# A nanobody against a putative transcriptional regulator: reading the interface

The target is a putative transcriptional regulator from Synechococcus sp. PCC 7502; the chain used may be only one domain of it.

Target sequence: MVTSHQSAKLIKELRYRLGMTQEQFAVQLGVTVSAVNRWENGKVQPSPLALRAMEYLANKDHAMADA

The binder is a nanobody, a single antibody domain that reaches its target mainly through three loops, CDR1, CDR2 and CDR3.

Starting nanobody sequence: QVQLVESGGGLVQAGDSLRLSCAASGRTSRLLAMAWFRQAPGKEREFVAAILLVTGDTYYADSVRGRFTISKDNAKNTVNLRMNSLKSEDTAIYYCAADYWLPSLNPGDPSNYRYWGQGTQVTVSS

Predicted complex (target, then binder):
Amino acid sequence: MVTSHQSAKLIKELRYRLGMTQEQFAVQLGVTVSAVNRWENGKVQPSPLALRAMEYLANKDHAMADA
Amino acid sequence: QVQLVESGGGLVQAGDSLRLSCAASGRTSRLLAMAWFRQAPGKEREFVAAILLVTGDTYYADSVRGRFTISKDNAKNTVNLRMNSLKSEDTAIYYCAADYWLPSLNPGDPSNYRYWGQGTQVTVSS
Repeated sequence: MVTSHQSAKLIKELRYRLGMTQEQFAVQLGVTVSAVNRWENGKVQPSPLALRAMEYLANKDHAMADA
Repeated sequence: QVQLVESGGGLVQAGDSLRLSCAASGRTSRLLAMAWFRQAPGKEREFVAAILLVTGDTYYADSVRGRFTISKDNAKNTVNLRMNSLKSEDTAIYYCAADYWLPSLNPGDPSNYRYWGQGTQVTVSS
């Protein structure tokens, strides 16, 4: 079972890969900066909707890197 | 179109150390995680360790924590698994896995990884 602390590392990893601040990441995901901060500090797990938004960003980044 | 090649497997005695390497080539620029899994005869594939390639953060299965160390060499797109205090139950084929995103945010779930190596055999005799 994935804990909030385990998922926090992966969320931060994606944000760092994208070169974004927490504010920029929040804007791209359609969430608050507070939500991103809480995810990355292991306080809560993202909702299914937020996970889909992160997957979209990762897919877009990967596609652009290969274009 | 990522190729993963494991190396470093072999036959060793209990208590020995061994170092596995996994070299990634091809379209590697956006790889986010690399992991080691292992499979013993008659058993399901088991998570061993994972490393996040930007931050260097790591994950370990409880069965190997304190004995195994995963590390990365960014210059070579290579991930290493240093295995100390080997036991007979560590005998398995060790597989390297990688992906640019882990859909369930679970580095221990093999279904999150698209790219796999062919495996390298580690055999630990008593």

Residues are numbered sequentially along each chain, not by an antibody scheme. All structures and outcomes below are computed; none was measured in a laboratory.

## The site and the loops that cover it

The target's site is mostly helical. One stretch runs from Q6 to R17 and mixes nonpolar residues (L10, I11, L14) with charged ones (K9, K12, E13, R17). A second, from L51 to A65, adds L51, M54, E55, A58, N59, D61 and H62. V2 and P46 contribute from loops.

In the starting nanobody, CDR1 sat near R17 and the acidic residues D61 and D66. CDR2 lay along K9 and E13, and CDR3 placed W101, L102 and L105 over the nonpolar patches. Each candidate below was built on the running best, the strongest design by prediction up to that point.

## CDR2 along K9 and E13, with its neighbours

The first candidate was D57L, in CDR2. Its predicted consequence for complex formation was no real difference, so the running best stayed as it was. The binder's D57 had packed against the target's K9, and L57 did the same. Y59 of the binder also picked up packing on L10. The preserved contact with K9 probably explains why so little changed.

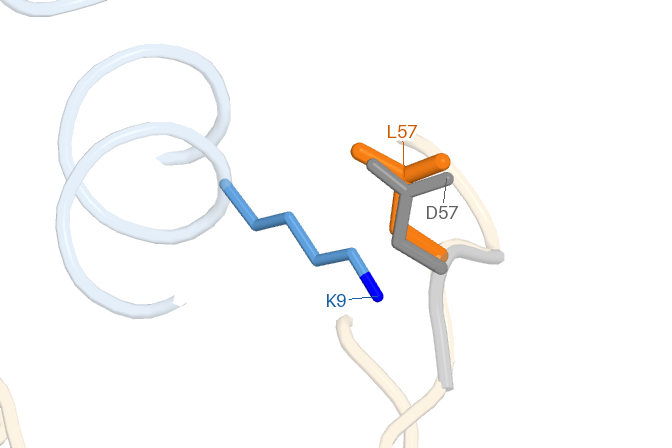
The D57L close-up, with the old side chain in gray, the new one in orange and the target's K9 in blue. Only one of the repeated predictions is pictured each time, with dashes for its possible hydrogen bonds; the discussion ignores those that don't recur across predictions.

The next candidate combined L32Q + T55V + T58S. It was predicted to yield a binder that gripped the target far less firmly than the running best, and it was dropped. L32 had packed on E13 and L14, T55 had hydrogen-bonded to E13 through both backbone and side chain, and the backbone of T58 had bonded to K9. The model could not place the variant reliably, so its new contacts are unknown. One likely cost is that valine at 55 cannot supply the side-chain hydrogen bond to E13, but the three mutations were not separated.

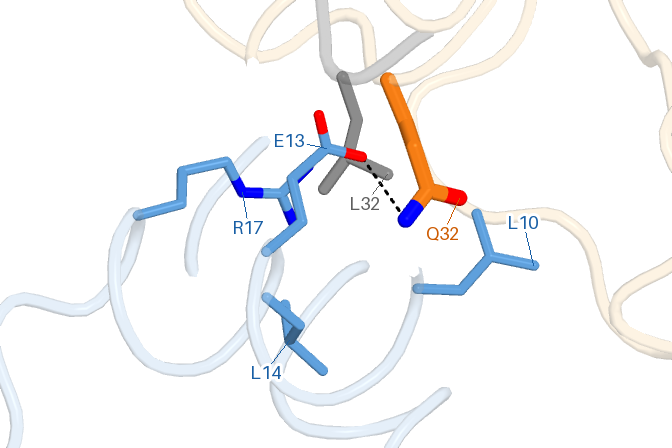
Close-up of L32Q with the target's L10, E13, L14 and R17.

L102S, in CDR3, was tested alone. With this mutation made, the binder was expected to bind much worse, and the running best was kept. L102 had packed on the target's L10, while S102 held no steady contact. W101 gained packing and a hydrogen bond at L10, but Y59 lost its contacts with Q6, and Y100 its hydrogen bond to N59. Serine is small and polar, so it is probably a poor substitute for leucine against a nonpolar residue.

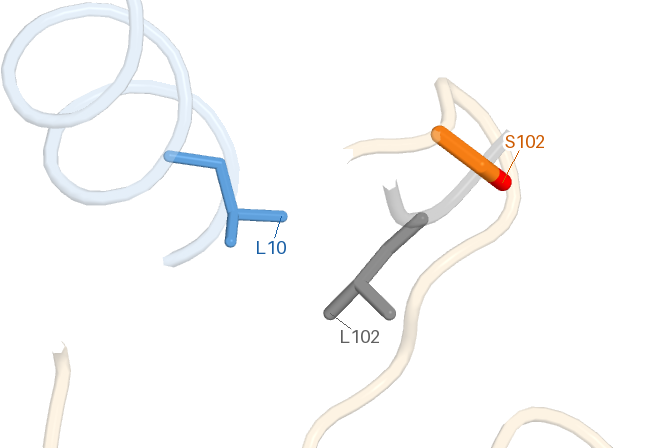
Close-up of L102S beside the target's L10.

Another candidate joined S29R + T55H + D57V. When these were applied, contact with the target was predicted to weaken plainly, and the running best remained in place. R29 gained a salt bridge with D66 and hydrogen bonds to R17 and A65. H55 kept both hydrogen bonds to E13 but packed only on Y16, and V57 still packed on K9. Elsewhere, Y59 lost its contacts with Q6. R29 also brought positive charge close to the target's R17, which may have offset its new bonds, though the trio cannot assign blame.

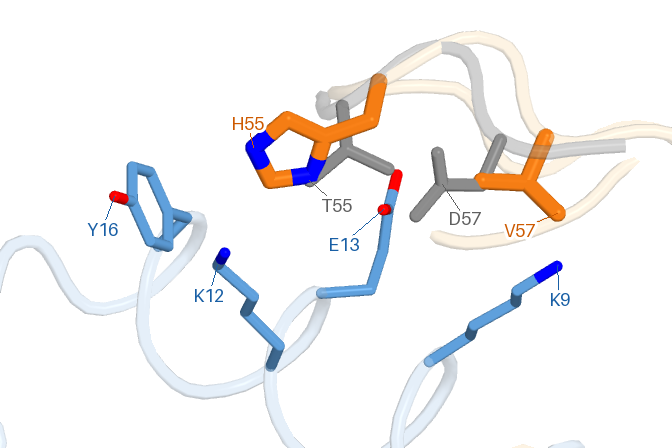
Close-up of T55H and D57V with the target's K9, K12, E13 and Y16.

L52E came next, again as a single mutation. The modelled binder was likely much looser than the running best, which was retained. L52 had packed on K9, L10 and E13 of the target. No reliable placement was available for E52, but the chemistry suggests a problem: the change replaced a nonpolar side chain with a negative one beside the acidic E13.

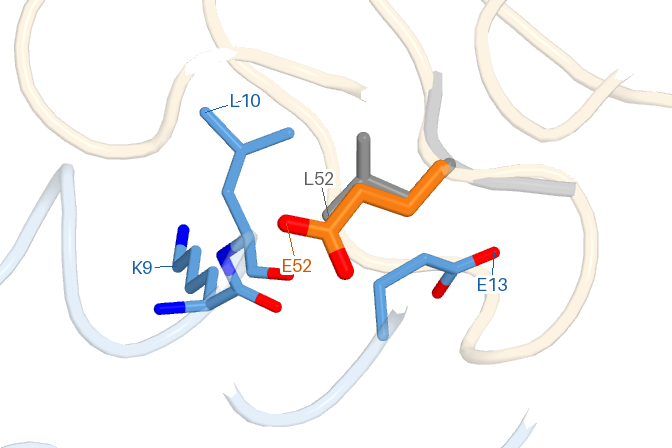
L52E laid onto the earlier design's pose, with the target's K9, L10 and E13.

## Position 53, and the corner around H62 and D66

The candidate L53F changed the next residue in CDR2. Its predicted consequence for complex formation was a plain gain, so F53 was carried forward in the new running best. Both leucine and phenylalanine made a hydrogen bond to E13 through the backbone, which does not depend on the side chain. The only other listed change was a loss, that of the hydrogen bond from Y100 to N59. The contacts therefore do not explain the improvement.

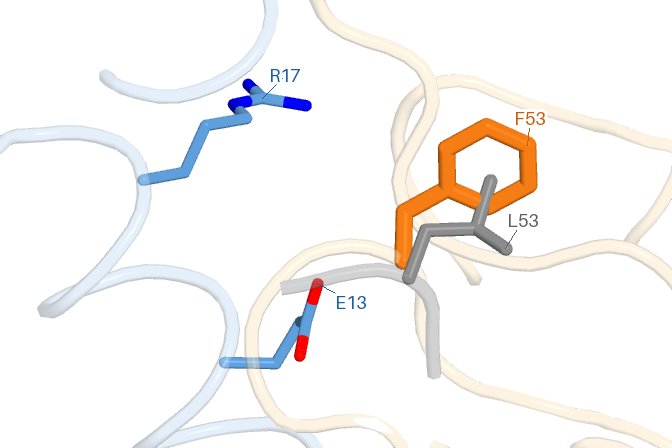
Close-up of L53F with the target's E13 and R17.

R27F + T58L followed, pairing a CDR1 mutation with one in CDR2. The pair was predicted to yield a binder with a far weaker grip than the running best, and neither mutation was kept. In the running best, R27 formed a salt bridge with D66 and its side chain hydrogen-bonded to the backbone of H62, while the backbone of T58 bonded to K9. The variant had no dependable pose. A bulky nonpolar ring beside the charged D66 is a plausible part of the trouble, but T58L may have contributed.

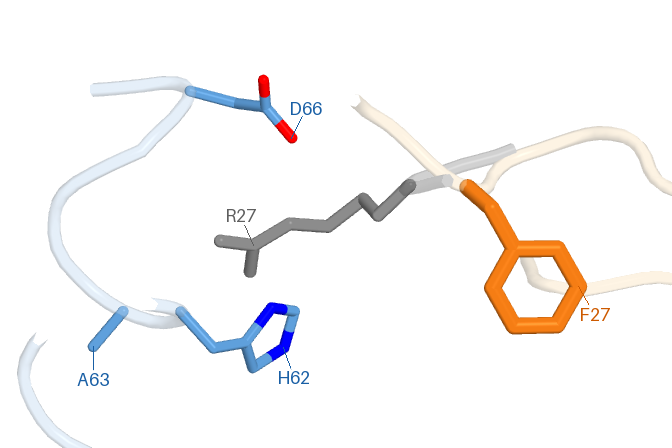
R27F laid onto the earlier design's pose, with the target's H62, A63 and D66.

Two CDR3 residues changed together in Y100E + N106A. With both in place, the binder was expected to bind much worse, so the running best did not change. Y100 had bonded to R17 through its backbone and packed on H62. E100 still packed on H62 and hydrogen-bonded to it, but the link to R17 was gone. A106 made only marginal contact with V2 and L10, where N106 had packed on V2. The binder's R30 also lost its packing on R17. Loss of the tyrosine's aromatic ring may have mattered, although the pair leaves this unproven.

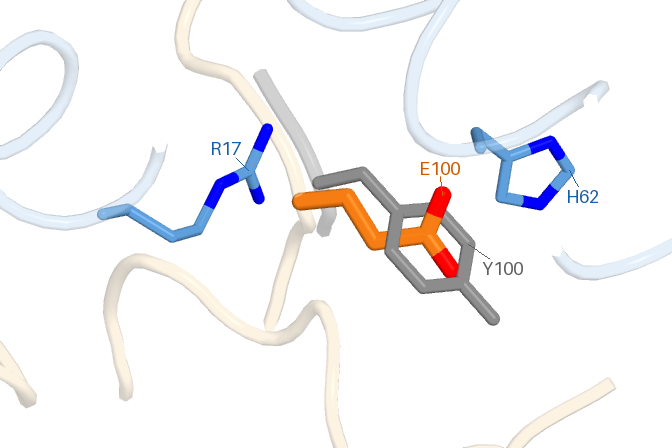
Close-up of Y100E with the target's R17 and H62.

R27L + Y100N + W101R altered three contact residues at once. When they were applied, contact was predicted to weaken severely, and all three were discarded. W101 had packed on L14, M54, E55 and A58, bridging the target's two helical stretches. The new side chains could not be placed with confidence. Putting a charged arginine where tryptophan had covered L14 and M54 was probably costly, but the other two changes cloud the result.

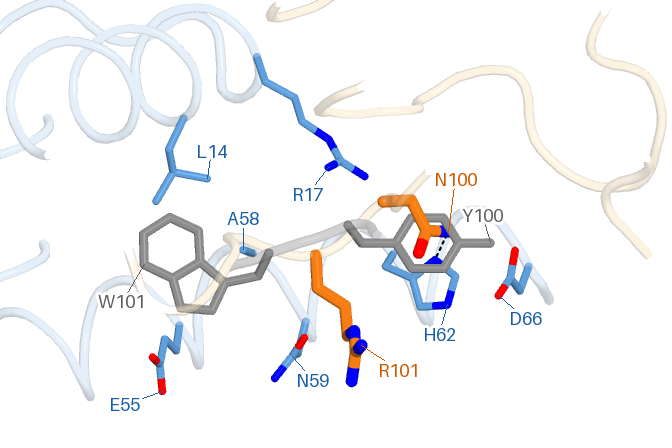
Close-up of W101R and Y100N with the target's L14, R17, E55, A58, N59, H62 and D66.

The next candidate was R27K + L105S. The modelled binder was likely far looser than the running best, which stood unchanged. L105 had reached S7, L10, I11, P46 and L51, a largely nonpolar group. The prediction gave no trustworthy pose for the pair. Since lysine keeps the positive charge of R27, the short, polar serine at 105 is the easier suspect, but this remains an inference.

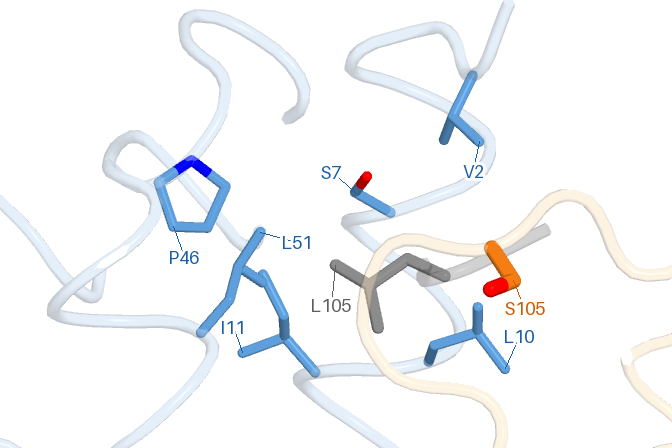
Close-up of L105S with the target's V2, S7, L10, I11, P46 and L51.

## The E13 contacts and the rim of CDR3

V54H + L102I touched CDR2 and CDR3. The predicted consequence for complex formation was a plain gain, and both mutations entered the new running best. H54 kept the backbone hydrogen bond to E13 and the packing on E13, Y16 and R17, and its side chain added a hydrogen bond to E13. I102 packed on L10 just as L102 had. T55 gained packing on K12, and P107 on L10. The added polar contact with E13 may have helped, but this candidate alone could not divide the credit.

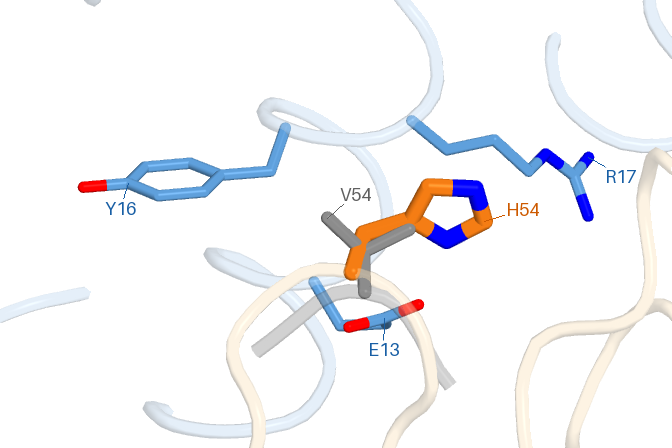
Close-up of V54H with the target's E13, Y16 and R17.

T55I then tested position 55 by itself. It was predicted to yield a binder that gripped the target far less firmly, so T55 stayed. I55 retained the backbone hydrogen bond to E13 and the packing on K12, E13 and Y16. What disappeared was the side-chain hydrogen bond to E13, along with the packing of H54 on Y16. Isoleucine's nonpolar side chain cannot make that bond, which probably accounts for at least part of the loss.

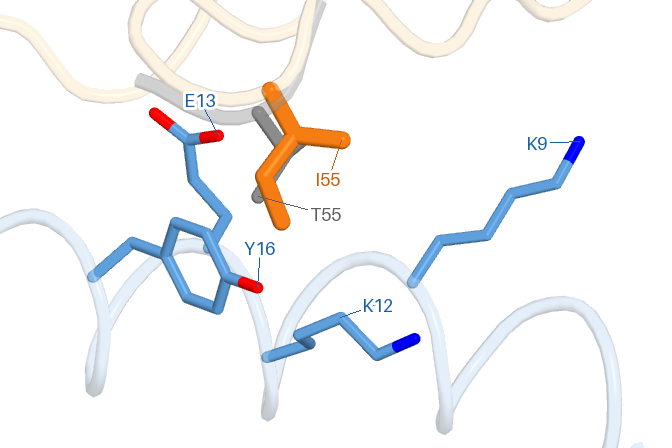
Close-up of T55I with the target's K9, K12, E13 and Y16.

L31R + D57N + N106E spread its changes over all three loops. With them made, the binder was expected to bind much worse, and the running best was preserved. Beforehand, L31 had no steady contact, D57 packed on K9 and N106 packed on V2. No reliable pose showed what replaced these contacts. A negative charge at 106 would suit the nonpolar V2 poorly, but the three effects cannot be told apart.

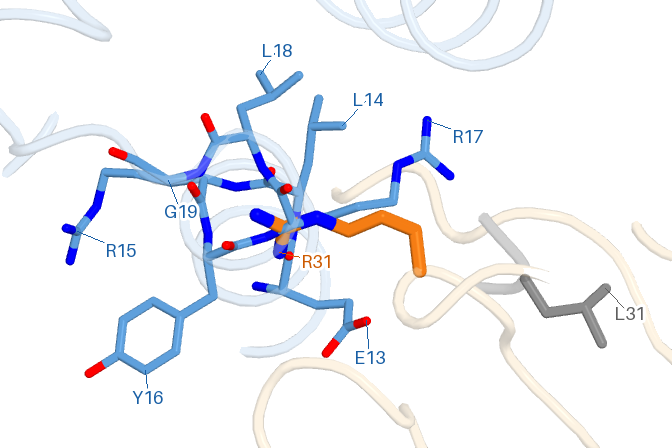
L31R laid onto the earlier design's pose, with target residues E13 to G19.

H54V undid one earlier mutation while leaving I102 in place. When it was applied, contact was predicted to weaken plainly, and H54 was kept. V54 held the same backbone hydrogen bond and the same packing on E13, Y16 and R17. Only the side-chain hydrogen bond to E13 was lost. This isolates the value of histidine in this setting, and the missing bond is the likeliest reason.

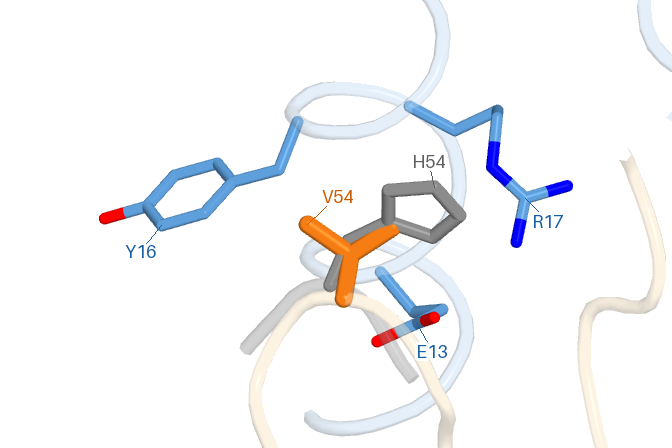
Close-up of H54V with the target's E13, Y16 and R17.

G108S, in CDR3, was another single mutation. The modelled binder was likely on par with the running best, which was not replaced. Neither G108 nor S108 made steady contact with the target, so a small side chain here probably had little to affect.

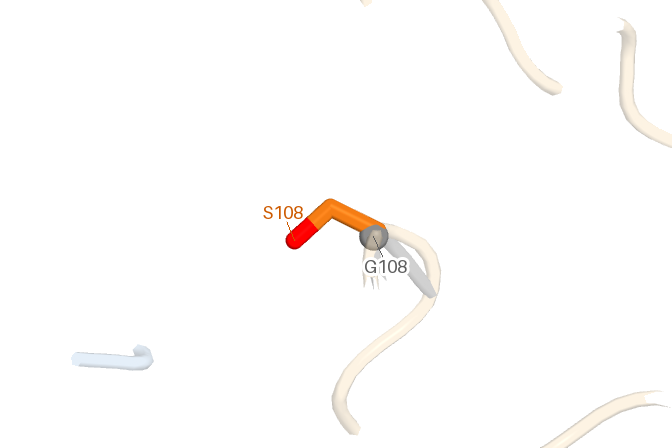
Close-up of G108S, with no target residue near enough to be drawn.

L32F + L52F + F53L exchanged side chains within the nonpolar set. The predicted consequence for complex formation was a large loss, and the running best was left alone. F32 and F52 kept the old packing, and F32 added L10. L53 still bonded to E13 through its backbone. Yet Y59 and P107 lost packing on L10, and L105 lost it on I11. The larger rings at 32 and 52 may have crowded their neighbours, but the reversal at 53 could also have contributed.

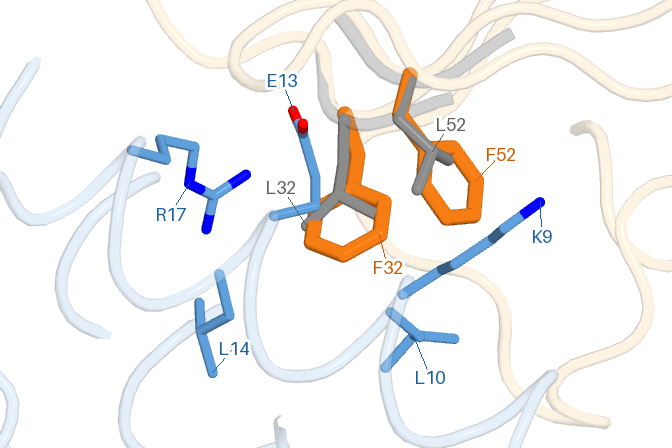
Close-up of L32F and L52F with the target's K9, L10, E13, L14 and R17.

Y59H + P107R changed two residues that met at the target's L10. The pair was predicted to yield a binder with a plainly weaker grip than the running best, and it was set aside. H59 hydrogen-bonded to Q6 and packed on it, but lost Y59's packing on K9 and L10. R107 still packed on L10. D57 gained a salt bridge with K9, while T58 lost its backbone bond to the same residue. Histidine's smaller side chain probably covered less of the surface, though R107 may also have played a part.

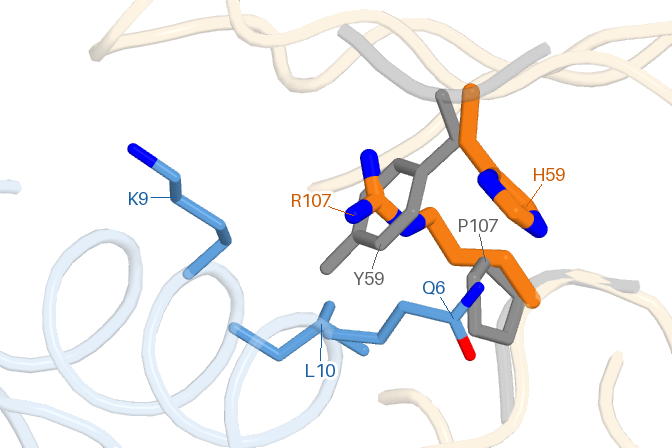
Close-up of Y59H and P107R with the target's Q6, K9 and L10.

R27N + H54Y + L105R again struck all three loops. With these made, the binder was expected to bind much worse, and the running best held. The mutations replaced R27 near D66, H54 at E13, and L105 over S7, L10, I11 and L51. The model offered no dependable pose. A charged arginine in the nonpolar setting of L105 is a reasonable suspect, but not an isolated one.

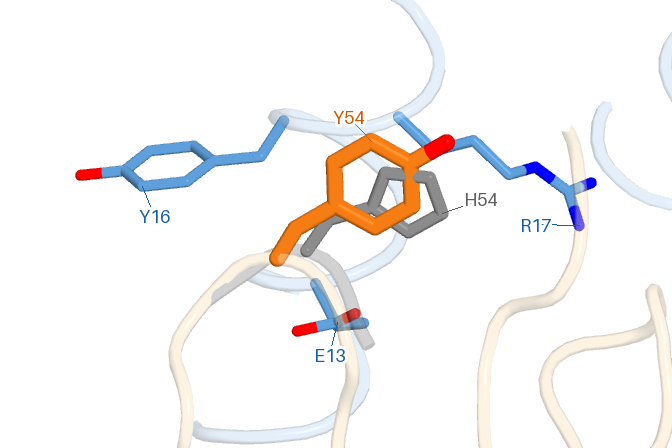
Close-up of H54Y with the target's E13, Y16 and R17.

R27G + S104N + Y113W combined a CDR1 mutation with two in CDR3. When they were applied, contact was predicted to strengthen plainly, and all three joined the new running best. G27 gave up the salt bridge with D66 and the hydrogen bond to H62. N104 and W113 made no steady contact with the target. L32 gained packing on R17, and R30 no longer held its positive charge so close to that residue. These shifts do not clearly explain the gain, and no single mutation can claim it.

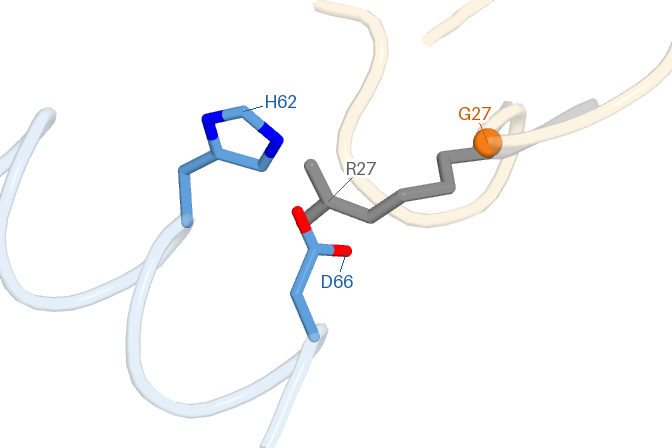
Close-up of R27G with the target's H62 and D66.

That was the last candidate, so its sequence is the overall best. It carries R27G, L53F, V54H, L102I, S104N and Y113W, and is predicted to bind far better than the starting nanobody.

Final nanobody sequence: QVQLVESGGGLVQAGDSLRLSCAASGGTSRLLAMAWFRQAPGKEREFVAAILFHTGDTYYADSVRGRFTISKDNAKNTVNLRMNSLKSEDTAIYYCAADYWIPNLNPGDPSNWRYWGQGTQVTVSS

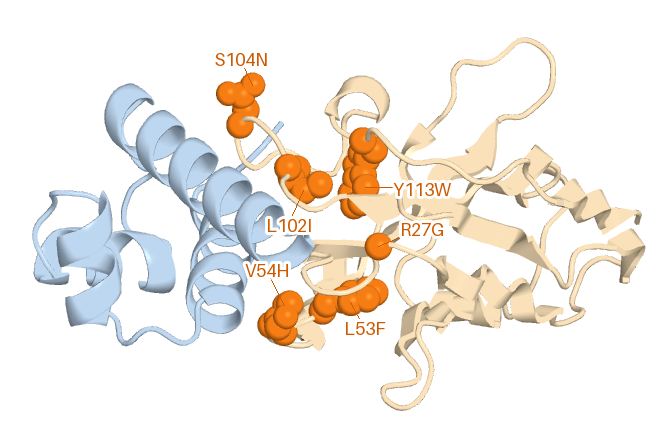
The whole final complex, with the target pale blue, the binder pale orange and the side chains that differ from the start as orange spheres.

## What this target wants from a binder

The predictions favor a CDR2 that meets E13 with polar side chains. T55 and H54 both hydrogen-bond to it, and replacing either one alone with a nonpolar residue was predicted to hurt. Histidine at 55 kept the bond, yet appeared only in a weaker trio, so the bond may not be sufficient. Position 52 favors leucine over a negative charge; phenylalanine there remains unresolved. Phenylalanine is favored at 53, for reasons the contacts do not show.

In CDR3, L10 calls for a nonpolar partner at 102: serine alone was predicted to be costly, while isoleucine fitted within an improved pair. The models also favor leucine at 105 and tryptophan at 101, over nonpolar parts of the site. Polar or charged replacements there fared badly, but always in company. Y59 and Y100 look worth keeping on similarly shared evidence.

Position 27 calls for caution. Arginine's salt bridge with D66 looked valuable, yet glycine appeared in an improved trio, so that bond seems dispensable in at least one setting. Positions 57 and 108 tolerated the single changes D57L and G108S, making them less promising places to seek large gains. Above all, the predictions favor keeping the nonpolar patches covered by nonpolar side chains, answering E13 with hydrogen bonds, and avoiding negative charge beside it.